# A nanobody against the HicA-like protein YcfA

The target was YcfA, a predicted bacterial RNA-binding protein of the HicA-like mRNA interferase family, with a dsRBD-like fold. The site spanned several β-strands, a short loop and a neighbouring helix, mixing basic side chains with valines and exposed backbone.

Target sequence: MSPKRPTETPKEVIRRLLADGWTERRGKGDHRNFVKPGHGVVTVDTGVREIPIGTLRNIYRVAGWPW

Starting nanobody: QVQLVESGGGLVQAGDSLRLSCAASGRLSSDDVVAWFRQAPGKEREFVAAILWGGGDTYYADSVRGRFTISKDNAKNTVNLRMNSLKSEDTAIYYCAAIKGAAALNVDVRGDYNYWGQGTQVTVSS

Modelled complex:
């Protein structure tokens, strides 16, 4: 049995982005866009209950958070 | 889907300015990023500049910061690169690239971009 990483909600991820100094920019629909100097762009889909694990891993990579 | 067409390349003298344009066929949204990459002979394609379509945030490679300016024109659906104080090392094919609606991307990583133009040649002579 392989260990599974817990999922996270859009609200949890957005809260962490804001606490880590990311700034929100204009998004489309349920998408909220975040930017930080020296990093990339993160888009969080607030229309889902939980962020898919592959998407979450990509957000961690761009944000520089330990996976 | 989006198609990208670059224009404005040419032969200029060192110290000159040049303006490249990237016309997008298809709708860009607030989540989309448009970038310029360049490839000199015998080298890998390298990041130049990027702009977030919705927020307008800009990103630059260190080698061009302060000399190049990326901008967008929502009405014309274009992204422009104003290149000032050109040097011979800026000689390259300049490519427009885009990614539509990525959940996350490093703006300077070539592999994160899914749409590419054909390129426009910029040659800077001494």
């Amino acid at each position: 049995m392989s260990p599974k990483r817990p999922t996270e909600t859009p609200k949890e991820v957005i809260r962490r982005l804001l606490a880590d100094g990311w700034t929100e920019r204009r998004g489309k629909g349920d998408h909220r866009n975040f930017v930080k100097p020296g990093h990339g762009v993160v888009t969080v889909d607030t229309g889902v209950r939980e962020i898919p694990i592959g998407t979450l891993r990509n957000i961690y990579r761009v944000a520089g958070w330990p996976w | 889907q989006v198609q990208l067409v670059e224009s404005g390349g040419g032969l200029v003298q060192a110290g000159d300015s040049l303006r490249l344009s990237c016309a997008a066929s298809g709708r860009l949204s607030s989540d989309d990023v448009v970038a310029w990459f360049r490839q000199a002979p015998g080298k890998e394609r390298e990041f130049v500049a990027a702009i977030l379509w919705g927020g307008g945030d800009t990103y630059y490679a260190d080698s061009v910061r302060g000399r190049f300016t990326i901008s967008k024109d929502n009405a014309k659906n274009t992204v422009n690169l104003r290149m000032n104080s050109l040097k011979s090392e800026d000689t390259a094919i300049y490519y427009c690239a885009a990614i539509k609606g990525a959940a996350a991307l490093n703006v300077d990583v070539r592999g994160d971009y899914n749409y590419w133009g054909q390129g426009t040649q910029v040659t800077v002579s001494s």

All structures were computed, as was every verdict on whether a change strengthened, weakened or preserved binding. Numbering runs sequentially along each chain and follows no antibody scheme.

In the starting model, the nanobody's CDR3 lay along a target strand, with A103 and L105 pairing backbone to backbone with target T43 and V41. Between them, A104 rested against the target helix, and binder D112 formed a salt bridge with target R61. D31 in CDR1 hydrogen-bonded to target H31 and N33, while D57 in CDR2 paired with target R25. Each mutant was compared with the parent sequence, meaning the best design up to that point.

## 1. Y to V at position 59 and L to N at position 105

By the model's reckoning, this double mutant was a weaker binder than the parent sequence, and it was discarded. Y59 in CDR2 had only grazed the target around V35 and V41, while L105 in CDR3 had paired with the V41 backbone. The mutant could not be placed reliably. A polar asparagine may have suited that valine-rich surface poorly, but the two effects could not be separated.

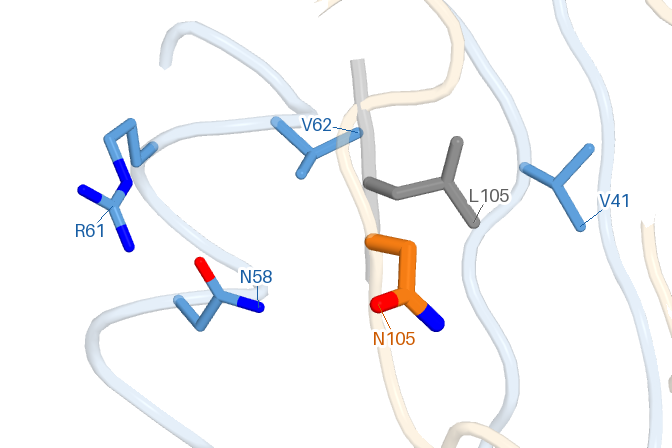
L to N at position 105 near target V41, N58, R61 and V62, with the old side chain gray, the new one orange and target residues blue. Throughout, dashed lines are the polar contacts of just the one model drawn; a bond that most other predictions lack is treated as absent in the text.

## 2. L to F at position 52 and N to G at position 106

The model suggested that these substitutions hindered recognition of the target, so neither was kept. L52 in CDR2 had lain against target R25, and N106 in CDR3 against target V62. With no dependable pose for the mutant, either a crowding phenylalanine or a loop loosened by glycine could have been responsible.

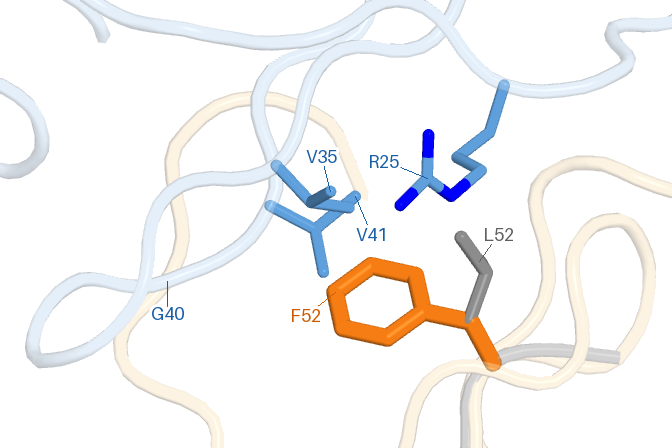
L to F at position 52, laid onto the parent's pose, near target R25, V35 and V41.

## 3. L to Y at position 105

Scored against the parent sequence, this mutant was predicted to bind better, and it was carried forward. Tyrosine kept the backbone pairing with target V41 and also packed against that residue, probably because its broad ring covered the valine better. The interface shifted too: binder L52 moved from target R25 to V41, D57 lost touch with target V35, and A102 lost its backbone hydrogen bond to target T43.

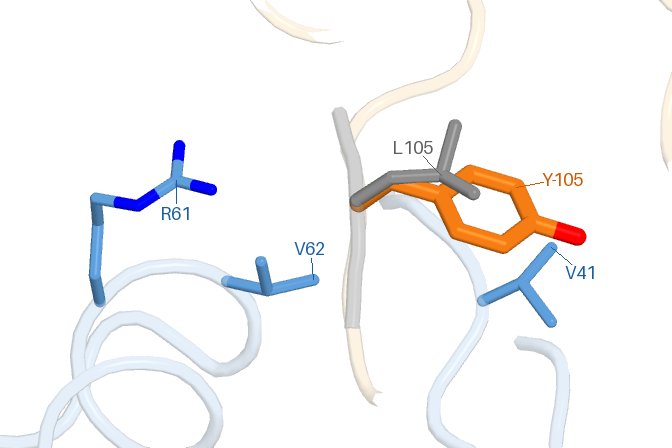
L to Y at position 105, with target V41, R61 and V62.

## 4. A to G at position 103

Predicted affinity held steady for this mutant, and the parent sequence stayed. Glycine made the same backbone pairing with target T43, suggesting that the alanine methyl had contributed little. New contacts elsewhere, including binder D31 with the backbone of target K28, brought no net gain.

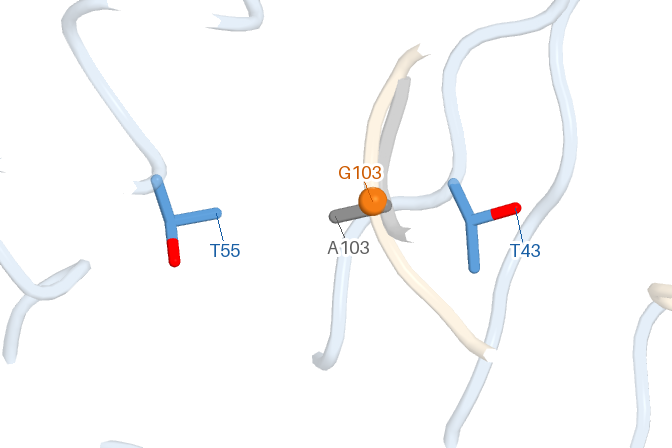
A to G at position 103, with target T43 and T55.

## 5. A to Y at position 104

The model reckoned this mutant a far weaker binder than the parent sequence, and alanine was retained. A104 had nestled among target V42, N58, I59 and V62, with its backbone hydrogen-bonded to N58. No credible pose emerged with tyrosine, most likely because the space between strand and helix could not hold a ring.

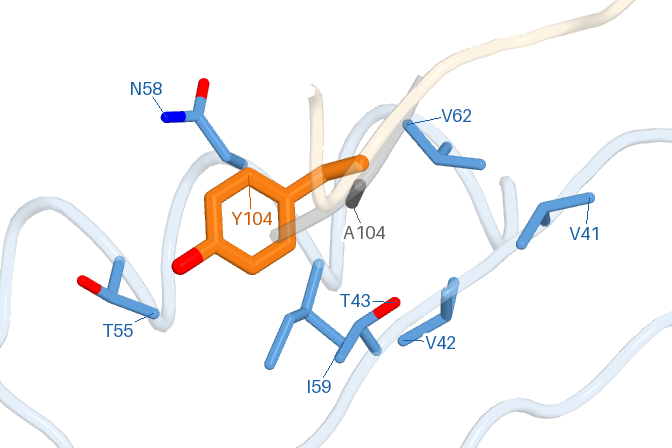
A to Y at position 104, with target V42, N58, I59 and V62.

## 6. V to T at position 107

The model suggested that this substitution left recognition essentially unaffected, and it was not adopted. Valine and threonine are similar in shape, and both only brushed target G40 and V41. The added hydroxyl apparently found no useful partner.

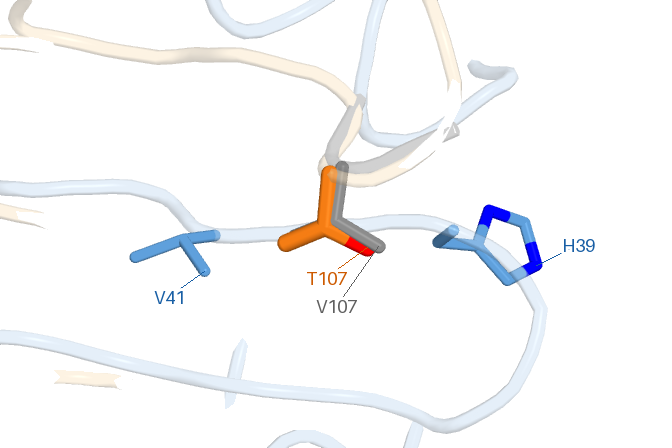
V to T at position 107, with target H39 and V41.

## 7. A to V at position 104

Against the parent sequence, this mutant's predicted binding was far worse, and it was dropped. Valine might seem a natural match for target V42, I59 and V62, yet it too left the complex without a trustworthy pose. Together with the tyrosine result, this implied a pocket too tight for even a small branched side chain.

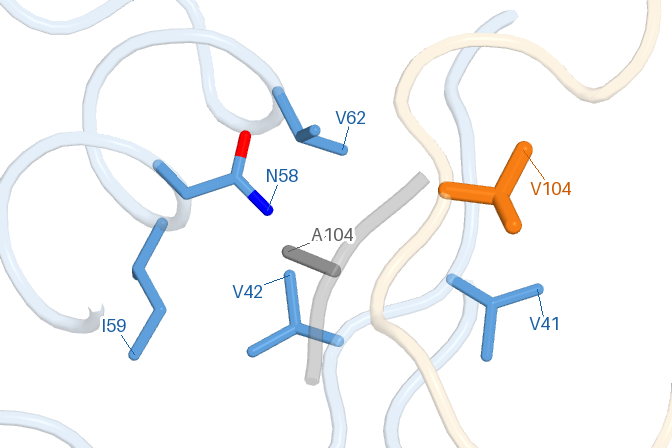
A to V at position 104, laid onto the parent's pose, among target V42, N58, I59 and V62.

## 8. Y to D at position 105 and N to E at position 106

Predicted affinity declined steeply for this mutant, and both substitutions were discarded. The original residues had packed against target V41 and V62, and the acidic pair gave no well-defined pose. Although target R61 was nearby, putting carboxylates against valines probably cost more than any attraction repaid. Neither substitution was tested alone.

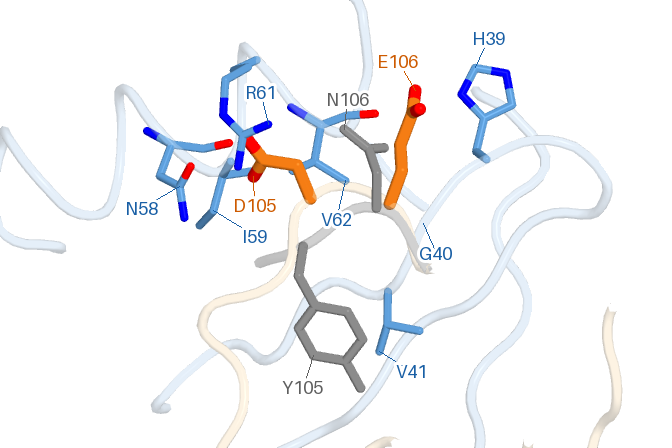
Y to D at position 105 and N to E at position 106, laid onto the parent's pose, near target V41, R61 and V62.

## 9. D to Q at position 112

By the model's reckoning, this mutant bound more weakly than the parent sequence, so aspartate stayed. The CDR3 salt bridge to target R61 gave way to a glancing contact, and binder L52 no longer packed on target V41. Glutamine is polar but neutral, so the missing charge was the likeliest cause.

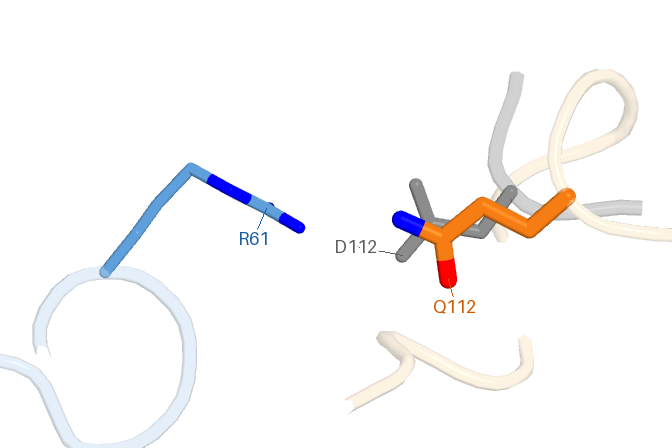
D to Q at position 112, with target R61.

## 10. A to S at position 103

The model suggested that this substitution greatly enhanced recognition, and the mutant became the parent sequence. Serine preserved the backbone pairing with target T43 and added a hydrogen bond to N58 on the target helix. Since glycine and alanine had performed alike, the hydroxyl seemed to make the difference, letting one small residue engage both strand and helix.

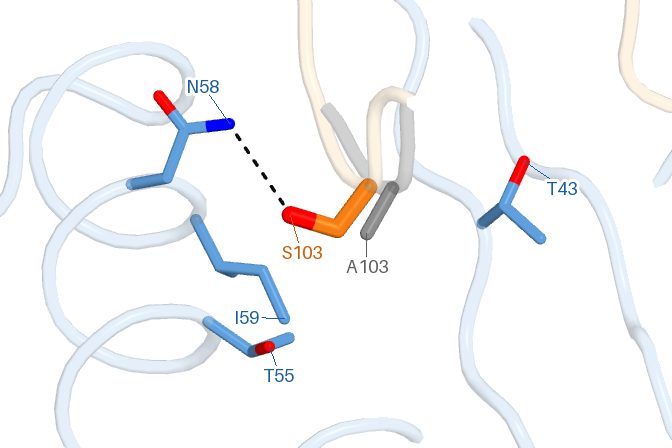
A to S at position 103, with target T43, T55 and N58.

## 11. G to W at position 54

This mutant was scored against the parent sequence, and its predicted binding was worse, so glycine remained. Neither residue at this CDR2 position touched the target consistently, which left the result unexplained by contacts. The loop may have needed glycine's backbone freedom.

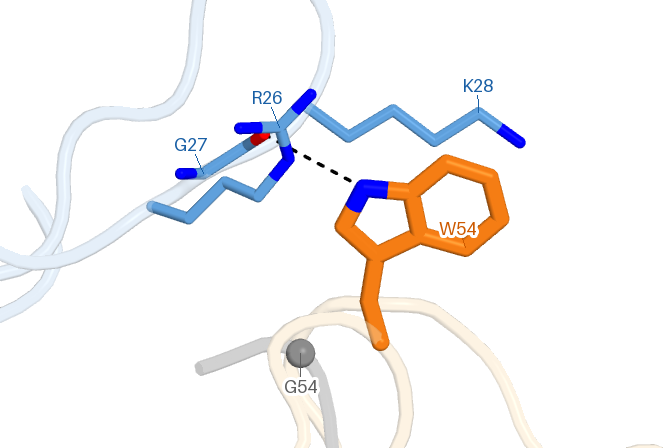
G to W at position 54, with target R26, G27 and K28.

## 12. D to E at position 108

Computed affinity fell sharply for this mutant, and it was set aside. D108 in CDR3 had packed against and hydrogen-bonded to H39 in the target loop, whereas glutamate held no lasting contact. A new hydrogen bond from binder N106 to the H39 backbone did not compensate. With the charge unchanged, the extra methylene had presumably put the carboxylate out of position.

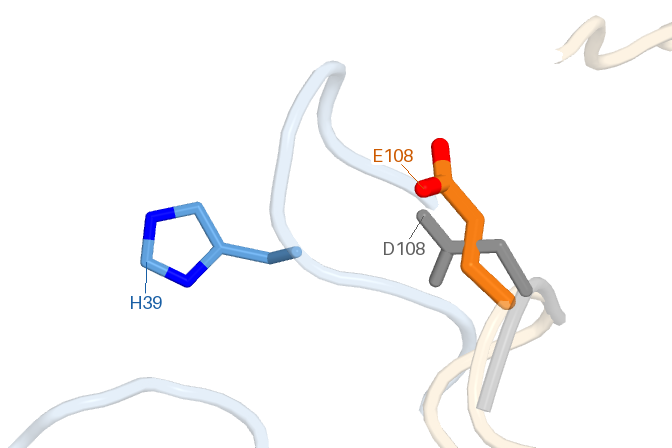
D to E at position 108, with target H39.

## 13. G to Q at position 55 and D to I at position 108

The model rated this mutant a much weaker binder than the parent sequence, and neither substitution was kept. In CDR2, where glycine had made no stable contact, Q55 merely skimmed target R26. I108 lost the hold on target H39, although binder N106 moved in. The contacts of binder S103 with target N58 and of L52 with target V41 also disappeared. Losing D108 was a plausible cause, given the glutamate result, but Q55 may have contributed.

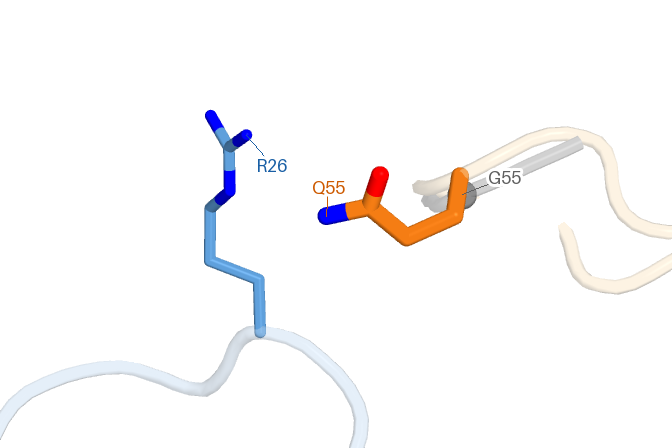
G to Q at position 55 beside target R26, with the parent laid onto the mutant's pose.

## 14. Y to L at position 105

The model suggested that this reversion hindered recognition, and tyrosine was retained. Leucine still paired with the backbone of target V41 but did not pack against it, and binder L52 swung back from V41 to target R25. The advantage of the ring therefore appeared to persist with S103 in place.

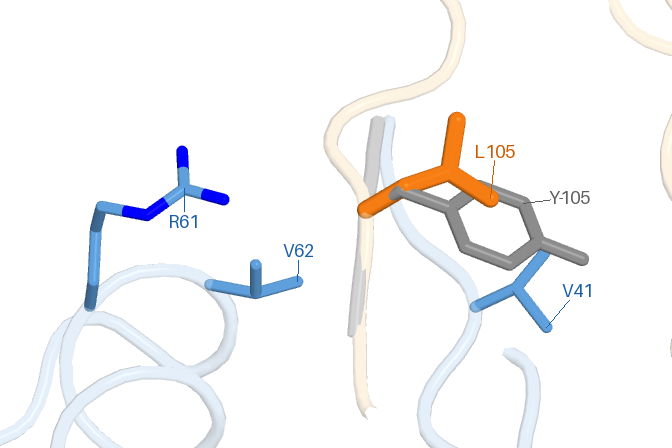
Y to L at position 105, with target V41, R61 and V62.

## 15. G to A at position 55 and G to D at position 101

Compared with the parent sequence, this mutant was predicted to bind better, and both substitutions were carried forward. Neither glycine had engaged the target steadily. A55 in CDR2 now packed against target R25, D101 in CDR3 formed a salt bridge with target K28, and binder D31 gained a hydrogen bond to the K28 backbone. A methyl against arginine and an acid beside lysine both made chemical sense, but their shares of the gain were unknown.

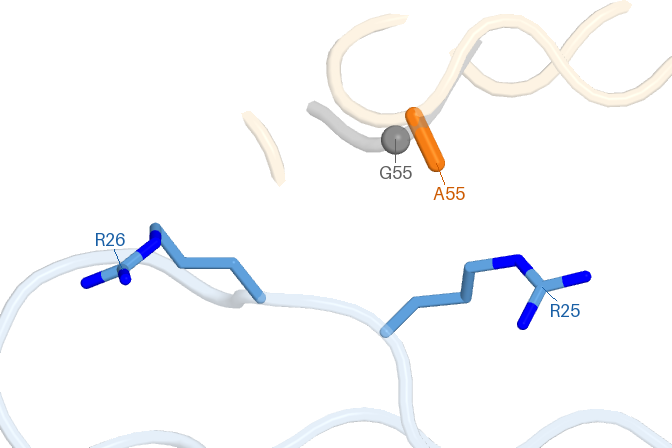
G to A at position 55, with target R25 and R26.

## 16. D to Y at position 108

Predicted affinity dropped heavily for this mutant, and the parent sequence stood. Tyrosine lay against target G38 and gave up the hydrogen bond and packing with H39. Binder R27 also came close to target K28, pairing like charges. As with glutamate and isoleucine, the replacement seemed unable to reproduce aspartate's short polar link to the histidine.

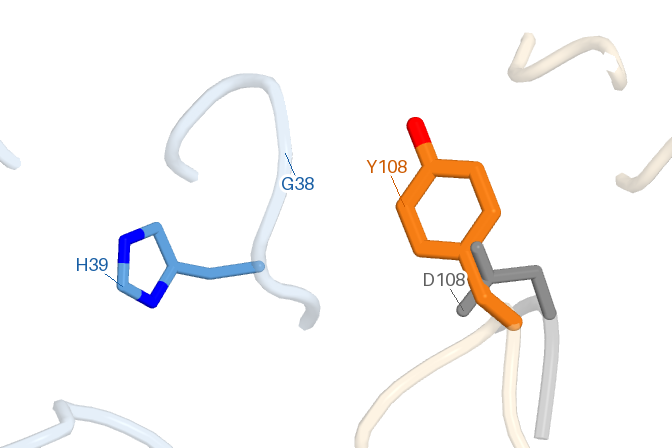
D to Y at position 108, with target G38 and H39.

## The final design and what the target favors

The best design was mutant 15, which carried A55, D101, S103 and Y105. It had a confidently modelled interface and was predicted to bind far better than the starting nanobody.

Final nanobody: QVQLVESGGGLVQAGDSLRLSCAASGRLSSDDVVAWFRQAPGKEREFVAAILWGAGDTYYADSVRGRFTISKDNAKNTVNLRMNSLKSEDTAIYYCAAIKDASAYNVDVRGDYNYWGQGTQVTVSS

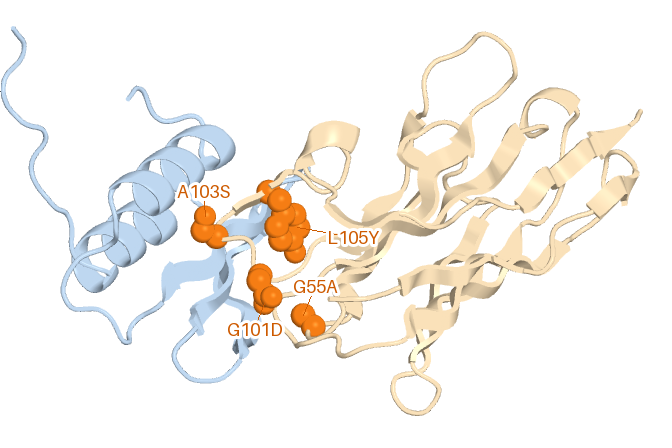
The final complex, with the target pale blue, the binder pale orange and side chains that differ from the start as orange spheres.

The predictions favored a CDR3 that paired with the target backbone at V41 and T43 and carried closely fitted side chains. That meant serine at position 103 to reach target N58, alanine at 104 for the tight space among target V42, I59 and V62, and tyrosine at 105 to cover target V41.

Around this core they favored aspartates, at 108 for target H39 and at 112 for target R61. D101, facing target K28, and A55, against target R25, were supported only as a pair. Binder D31 and D57 kept their polar contacts but were never varied, and position 107 tolerated threonine.

The predictions argued against enlarging A104, replacing D108 even with glutamate, neutralizing D112, putting tryptophan at 54, or placing an acidic pair at 105 and 106. On this basic target, negative charge appeared to help where it had a specific partner at the right distance.